# Side-chain changes in an antibody Fv against a bacterial acylphosphatase

The target is a bacterial acylphosphatase: MLKQVHLYIKGDVIGVGFRAWTKIQAKIIGVTGWVKNVHIHEDIYGTGGGVEAQIQGEEEKVKQIIELIKNGPPVSHVSGVQIFWQEPKEIFDEFKIVK

The starting design is an antibody Fv: VH: EVQLVESGGGLVQPGGSLRLSCAASGFRFVVYVMNWVRQAPGKGLEWVGEIPNQTNDYTTHYAESVKGRFTISRDDSKNSLYLQMNSLKTEDTAVYYCARARERWIGEKTGYGAFDPWGQGTTVTVSS VL: DIVMTQTPLSLSVTPGQPASISCKSSQSLLFSDGKNYLNWVLQKPGQSPQRLIYEASNRSSGVPDRFSGSGSGTDFTLKISRVEAEDVGVYYCMQSYSGYTFGQGTKLEIK

Predicted structure:
């Protein structure tokens, strides 16, 4: 059954290859969706920014990439993650970097 | 314009049940930990329980005085918080407030944080 | 369980004079992030509670600067430099280090 999650990621995660790393992990694990930098999102990140993603796939595969994202690539520092499981409204056929 | 509005209070007999609601507006409800706090007539404030956000699996915690009798739930699609009160006792007579605590991020090492805002309260009277 | 003890429980103040309320916790509220998770809440007569001070010393938006919070660890103080008639009500300290615990409250009255 297709599952989807919306993620908000904060920490030292911008300018450290986070999006590219996430795309590589998504391809390896076999999930689809998107990832982007968010530089201003006051109602989520306050005055800072972070990384936002939506990930679609088999539930166990989505859970697997979430655990990887909690740690991030080696040069990053993830200080917090918010995870929102949601119903898929559209089908993603690849994993894209947005913006 | 951040608001919390409680409703559903009333008079109920001991052993009865009552369901309180709290309607939230003016903020992104889904990211916040929500709480119930009560105040018996002429008494101080007493924390009742919390319901964290979906990120923390909505895992509720309760004060010992209400554990097993009260259930906190939320409906993020309706920006609403609920308190189901069962097996009510006269000592449950109080004004019940909903209160917004901070966002809770997985992996973030912080304390629980303050309540802001508080609702206007709804009165529950448990009397024969 | 973290126990919160407020003193005094009642305070009668002449307008324009200072007031001070003490709050002691049974264990340190200083978290590993360097913040003290101690809060002050005011309940004015007939009103719902409102946040005054969070993280021991930070005033909430709209709170006059005659209110100040201080302290660290287990000992905390709320000071009002010049009490005004609108300051009447019950002041609670509340720990938010681990769960939530309120002090008994301090009733402030005008003499």

The site combines a stretch of target β-sheet, chiefly Y8, K10 and S79 to W85, with the helical segment E42 to Y45. At the start, heavy W105 in CDR-H3 lies between strand and helix, and heavy E108 pairs with target K10. CDR-H2 follows the target backbone at I83 and W85, while CDR-H1 reaches target Y8 and F84.

Binder residues are labelled heavy or light, and numbering is sequential along each chain, with no antibody scheme applied. All structures and outcomes here are model predictions, untested by experiment.

## Trial 1: heavy T55D

Relative to the starting design, heavy T55D is predicted to bind worse. The threonine, in CDR-H2, rests against target Q82 and hydrogen-bonds to the backbone of target I83. The variant cannot be placed reliably, so a penalty for putting charge beside that backbone is only a guess. Threonine stays.

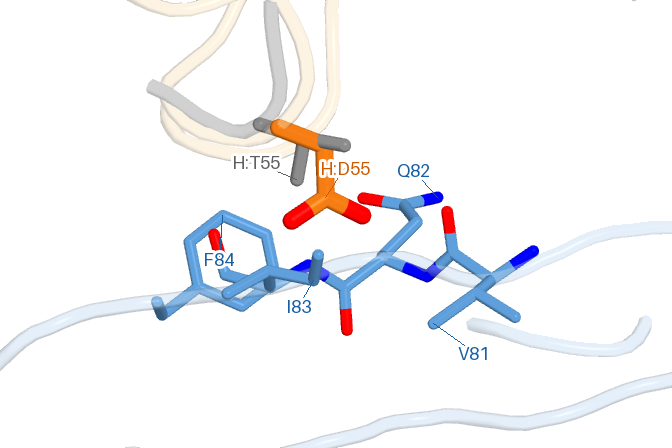
Heavy T55D, laid onto the earlier design's pose, with the old side chain gray, the new one orange and target V81, Q82, I83 and F84 blue. Dashes in these pictures mark polar contacts in a single prediction; the text counts only contacts that most of the models share.

## Trial 2: heavy R104T

Heavy R104T seems to hurt modelled binding and is dropped. This CDR-H3 arginine only grazes target Q82, and the variant has no dependable pose, so the contacts leave the loss unexplained.

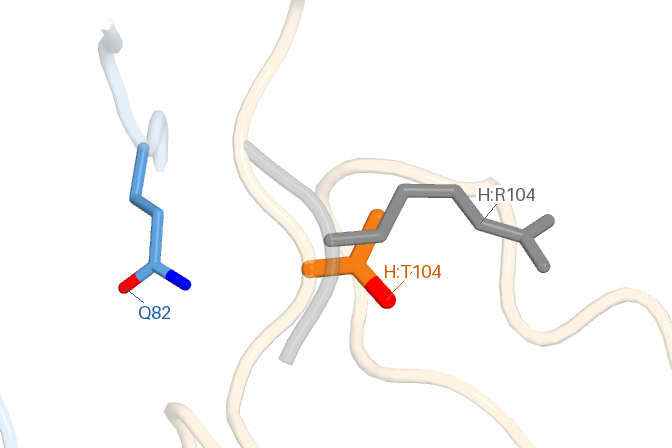
Heavy R104T beside target Q82.

## Trial 3: heavy T55S

Heavy T55S makes the Fv a far stronger predicted binder, and the variant becomes the working design. Serine keeps the contact with target Q82 and the bond to the I83 backbone, and adds packing against target F84, although heavy R28 leaves target I44. Shedding the methyl while keeping the hydroxyl probably lets the loop fit the strand more closely.

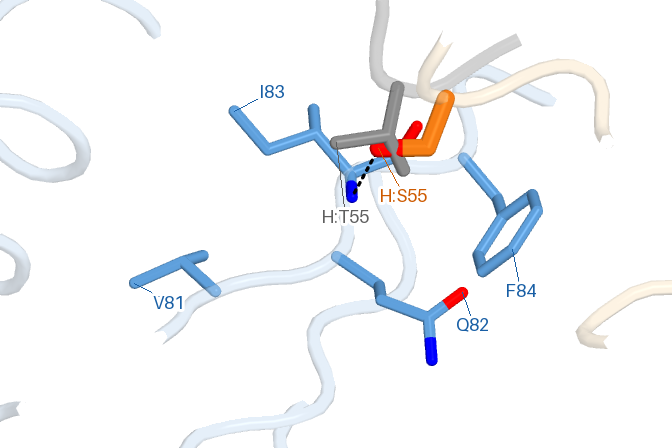
Heavy T55S with target V81, Q82, I83 and F84.

## Trial 4: heavy V30I

For heavy V30I, computed binding is on a par with the working design. The CDR-H1 valine just brushes target F84, whereas isoleucine packs against it. That extra hydrophobic contact apparently buys little, and valine stays.

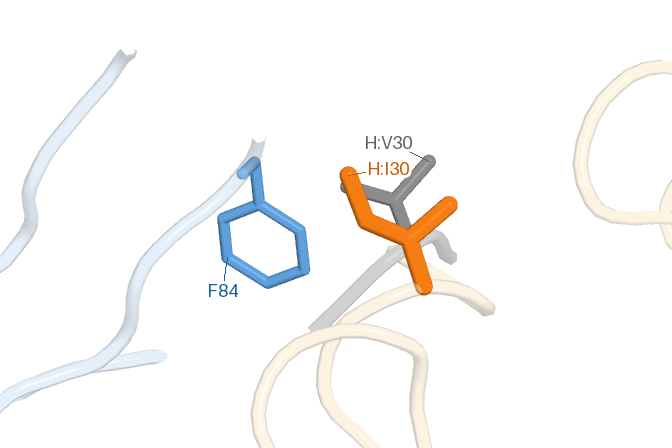
Heavy V30I beside target F84.

## Trial 5: heavy E108K

Heavy E108K is modelled as a much poorer binder and is set aside. Glutamate forms a salt bridge with target K10, while lysine lies against target S79 instead. The likely cost is trading an attraction for a like charge, which new contacts from heavy Y32 to target D43 and heavy E103 to target Q82 do not offset.

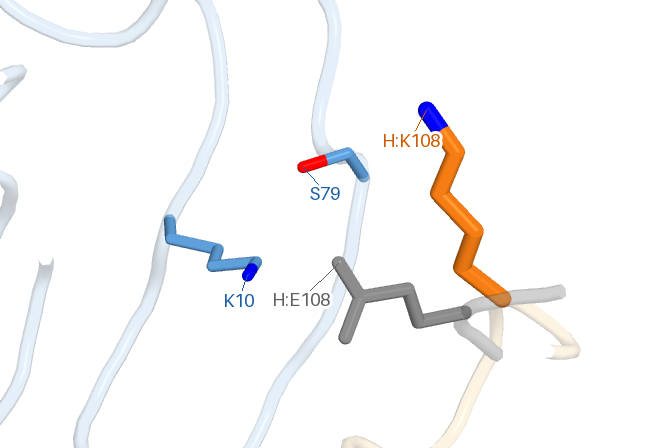
Heavy E108K with target K10 and S79.

## Trial 6: heavy E108R

Heavy E108R leaves predicted binding far weaker. The bridge to target K10 goes, and arginine finds no lasting partner. Heavy E103 gains contact with target Q82, and heavy R102 no longer sits near the like charge of target K10, but neither compensates. The result with both bases argues for the acid, which is retained.

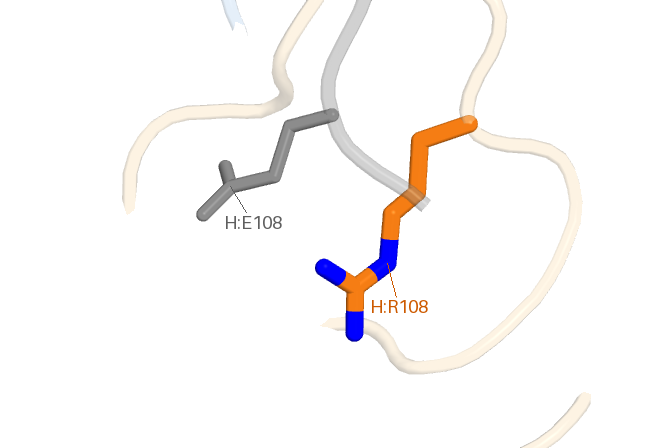
Heavy E108R, with the old binder laid onto the new pose and no target residue near enough to draw.

## Trial 7: heavy R104L

Against the working design, heavy R104L is expected to bind far worse. As with threonine, no trustworthy pose emerges, and arginine's glancing contact with target Q82 cannot account for so large a loss. Arginine may support the loop's conformation, and it stays.

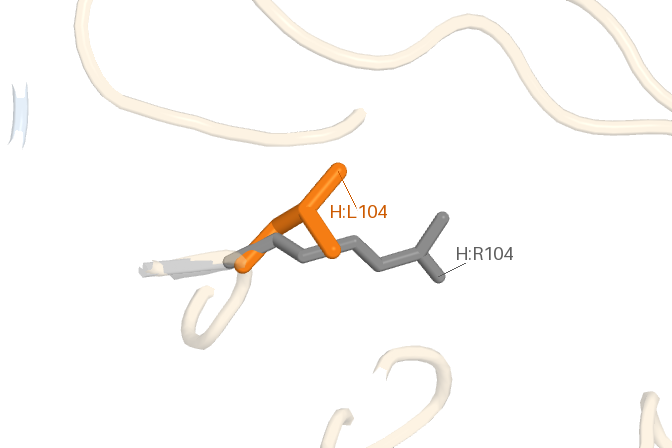
Heavy R104L, with no target residue close enough to show.

## Trial 8: heavy V30Y

Heavy V30Y appears to help predicted binding and is carried forward. Where valine hardly reaches target F84, tyrosine packs against it and hydrogen-bonds to target Y8. Since isoleucine adds packing without benefit, the longer, polar reach probably matters.

The surroundings may contribute too. Heavy R28 gains a hydrogen bond to target H41, heavy Y32 meets target D43, heavy E103 meets target Q82, and heavy R102 is no longer close to target K10.

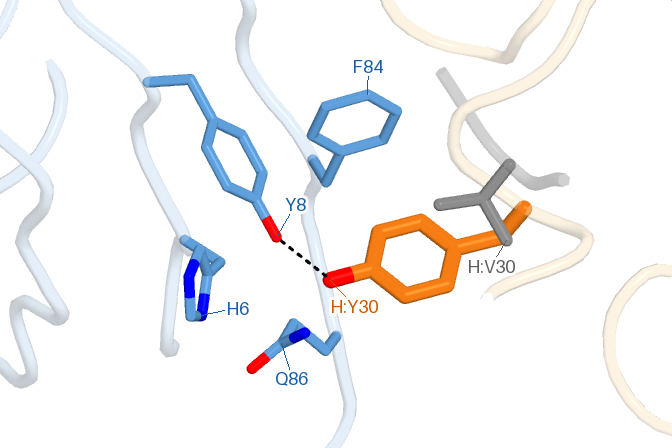
Heavy V30Y with target H6, Y8, F84 and Q86.

## Trial 9: light F31H

Light F31H renders the Fv a weaker binder in the model, so phenylalanine stays. Neither side chain at this CDR-L1 position holds a contact with the target. A salt bridge between heavy R28 and target E52 is lost, but the contacts do not show how a light-chain change would cause that.

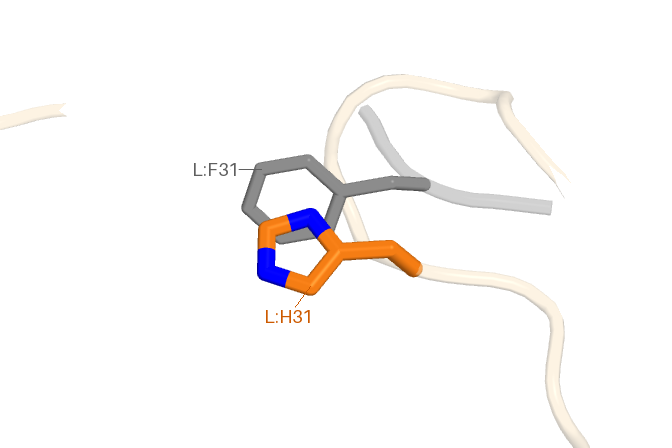
Light F31H, with no target residue within drawing range.

## Trial 10: heavy W105T

With heavy W105T, the computed result is a large loss of binding relative to the working design. Tryptophan spans target Y8, K10, I44, Y45, G80, V81 and Q82, and hydrogen-bonds to the I44 backbone. Threonine maintains none of this.

Heavy E108 also loses its bridge to target K10, and heavy N53 its hydrogen bond to target Q82, although heavy E103 gains one there. The indole seems both to fill the space between sheet and helix and to position its neighbours. It is kept.

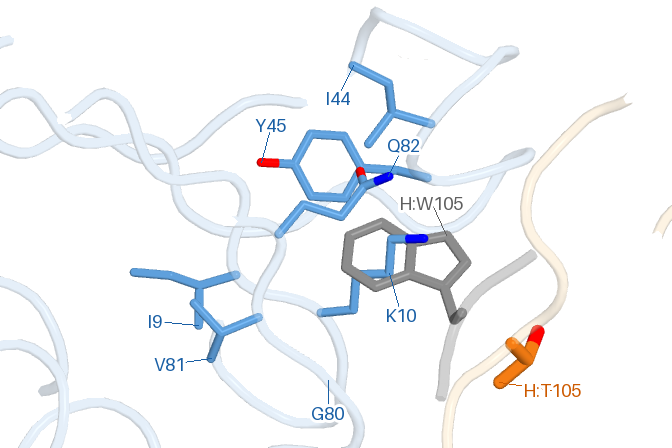
Heavy W105T among target I9, K10, I44, Y45, G80, V81 and Q82.

## Trial 11: heavy A114S

Heavy A114S is predicted to be a neutral change. Neither alanine nor serine engages the target from this position late in CDR-H3, so the added hydroxyl presumably has nothing to offer the interface. Alanine remains.

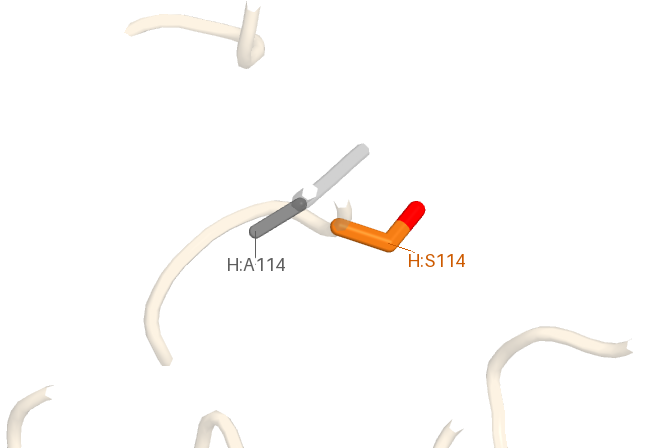
Heavy A114S, with no target residue near enough to appear.

## Trial 12: heavy Y32F

Heavy Y32F leaves the Fv a stronger predicted binder and joins the working design. Both rings lie against target D43, but with the hydroxyl gone, heavy R100 forms a salt bridge to that aspartate. Heavy Y30 also packs against target Y8, while heavy R28 gives up its bond to target H41. Removing the hydroxyl plausibly gives heavy R100 better access to the carboxylate.

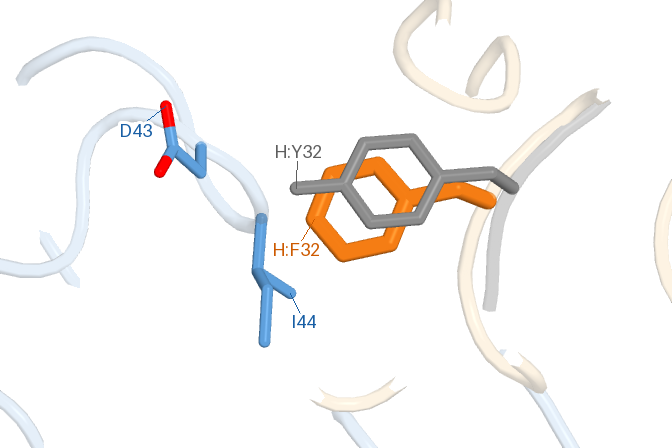
Heavy Y32F beside target D43 and I44.

## Trial 13: heavy Q54V

Compared with the working design, heavy Q54V is predicted to bind much worse. Valine still touches target F84 but cannot make glutamine's hydrogen bond to the backbone of target W85. Heavy S55 loses its hold on target F84 and the I83 backbone, and heavy Y30 its packing on target Y8. A new contact between light Y54 and target E42 does not make up for this. Glutamine probably keeps CDR-H2 aligned with the strand, and it stays.

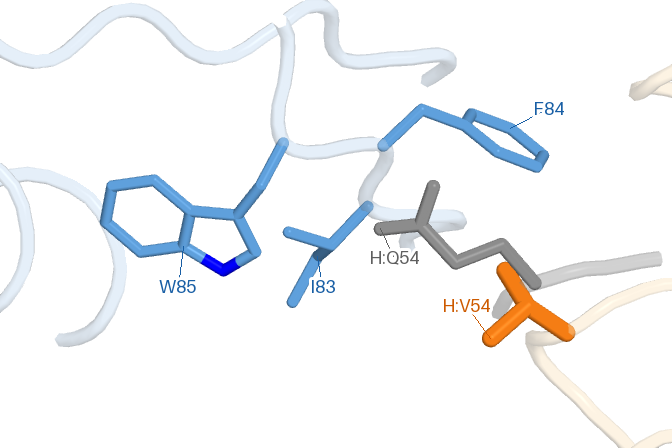
Heavy Q54V with target I83, F84 and W85.

## Trial 14: heavy E103P

Heavy E103P seems to improve modelled binding and is adopted. Glutamate leans on target Q82, whereas proline sits against the hydrophobic target I44. Heavy F32 now reaches that isoleucine too, heavy V31 packs against target F84, and the backbone of heavy R104 hydrogen-bonds to target Q82. Proline may restrain CDR-H3 in a shape that suits the site.

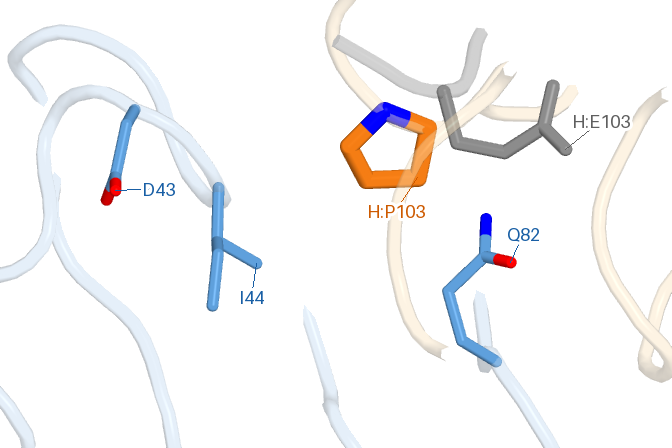
Heavy E103P with target D43, I44 and Q82.

## Trial 15: heavy I106Y

Heavy I106Y makes predicted binding neither stronger nor weaker. Both side chains merely skim target S79, suggesting that the larger ring has no pocket to fill here. Isoleucine is retained.

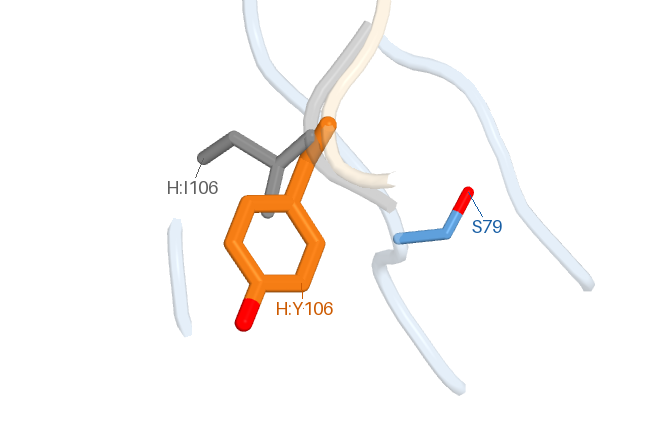
Heavy I106Y beside target S79.

## Trial 16: heavy P103L

For heavy P103L, computed binding falls below that of the working design. Leucine keeps the contact with target I44 and adds target Q82, but heavy F32 loses its packing on target I44. Extra bulk may displace that ring, or the loop may miss proline's rigidity. Proline stays.

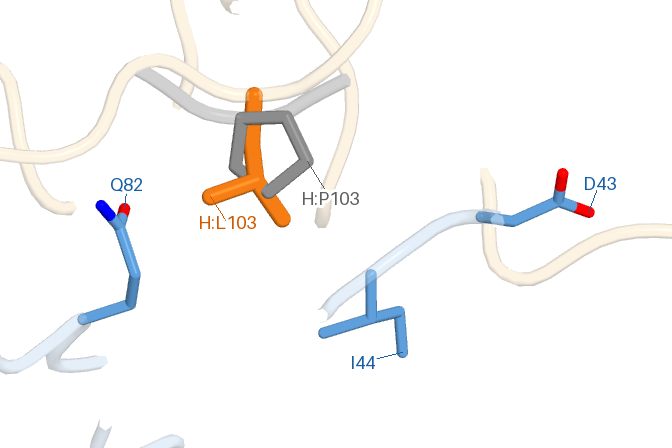
Heavy P103L with target D43, I44 and Q82.

## Trial 17: heavy Y30R

Heavy Y30R comes out as roughly neutral for predicted binding, so tyrosine remains. Arginine still lies against target F84 but exchanges the contacts with target Y8 for hydrogen bonds to target H6 and Q86. Heavy R28 gains packing on target I44, while heavy S55 loses it on target F84. Either long side chain seems able to combine packing with hydrogen bonding.

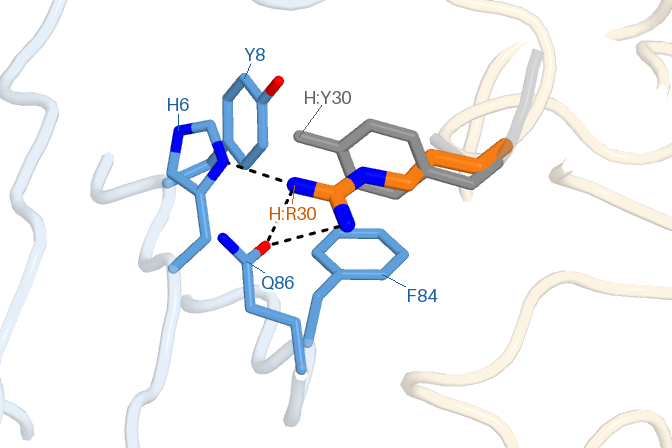
Heavy Y30R with target H6, Y8, F84 and Q86.

## The design with heavy V30Y, Y32F, T55S and E103P

The best design overall carries these four changes. Its interface is modelled with confidence, and it is predicted to bind far better than the start.

Its sequence is: VH: EVQLVESGGGLVQPGGSLRLSCAASGFRFYVFVMNWVRQAPGKGLEWVGEIPNQSNDYTTHYAESVKGRFTISRDDSKNSLYLQMNSLKTEDTAVYYCARARPRWIGEKTGYGAFDPWGQGTTVTVSS VL: DIVMTQTPLSLSVTPGQPASISCKSSQSLLFSDGKNYLNWVLQKPGQSPQRLIYEASNRSSGVPDRFSGSGSGTDFTLKISRVEAEDVGVYYCMQSYSGYTFGQGTKLEIK

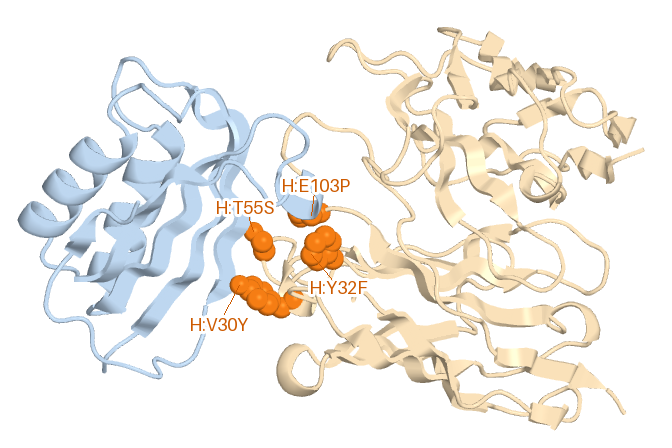
The whole final complex, with the target pale blue, the binder pale orange and the side chains that differ from the start as orange spheres.

## What this target wants from a binder

The predictions favor an interface carried by the heavy chain. At its centre are a large aromatic, heavy W105, between the target's sheet and helix, and an acid, heavy E108, opposite target K10. Along the strand, they favor side chains that hydrogen-bond to the target backbone: glutamine at heavy 54 for target W85, and a small hydroxyl at heavy 55 for target I83.

Heavy 30 does best with a long side chain that covers target F84 and reaches a polar partner, as tyrosine and arginine do. At the helix, the preference is for phenylalanine at heavy 32 and proline at heavy 103 against target I44, with heavy R100 pairing with target D43.

The models disfavor a positive charge at heavy 108, a small residue at heavy 105, aspartate at heavy 55, valine at heavy 54 and leucine in place of heavy P103. They also favor keeping heavy R104 and light F31, where sparse contact with the target does not make substitution harmless.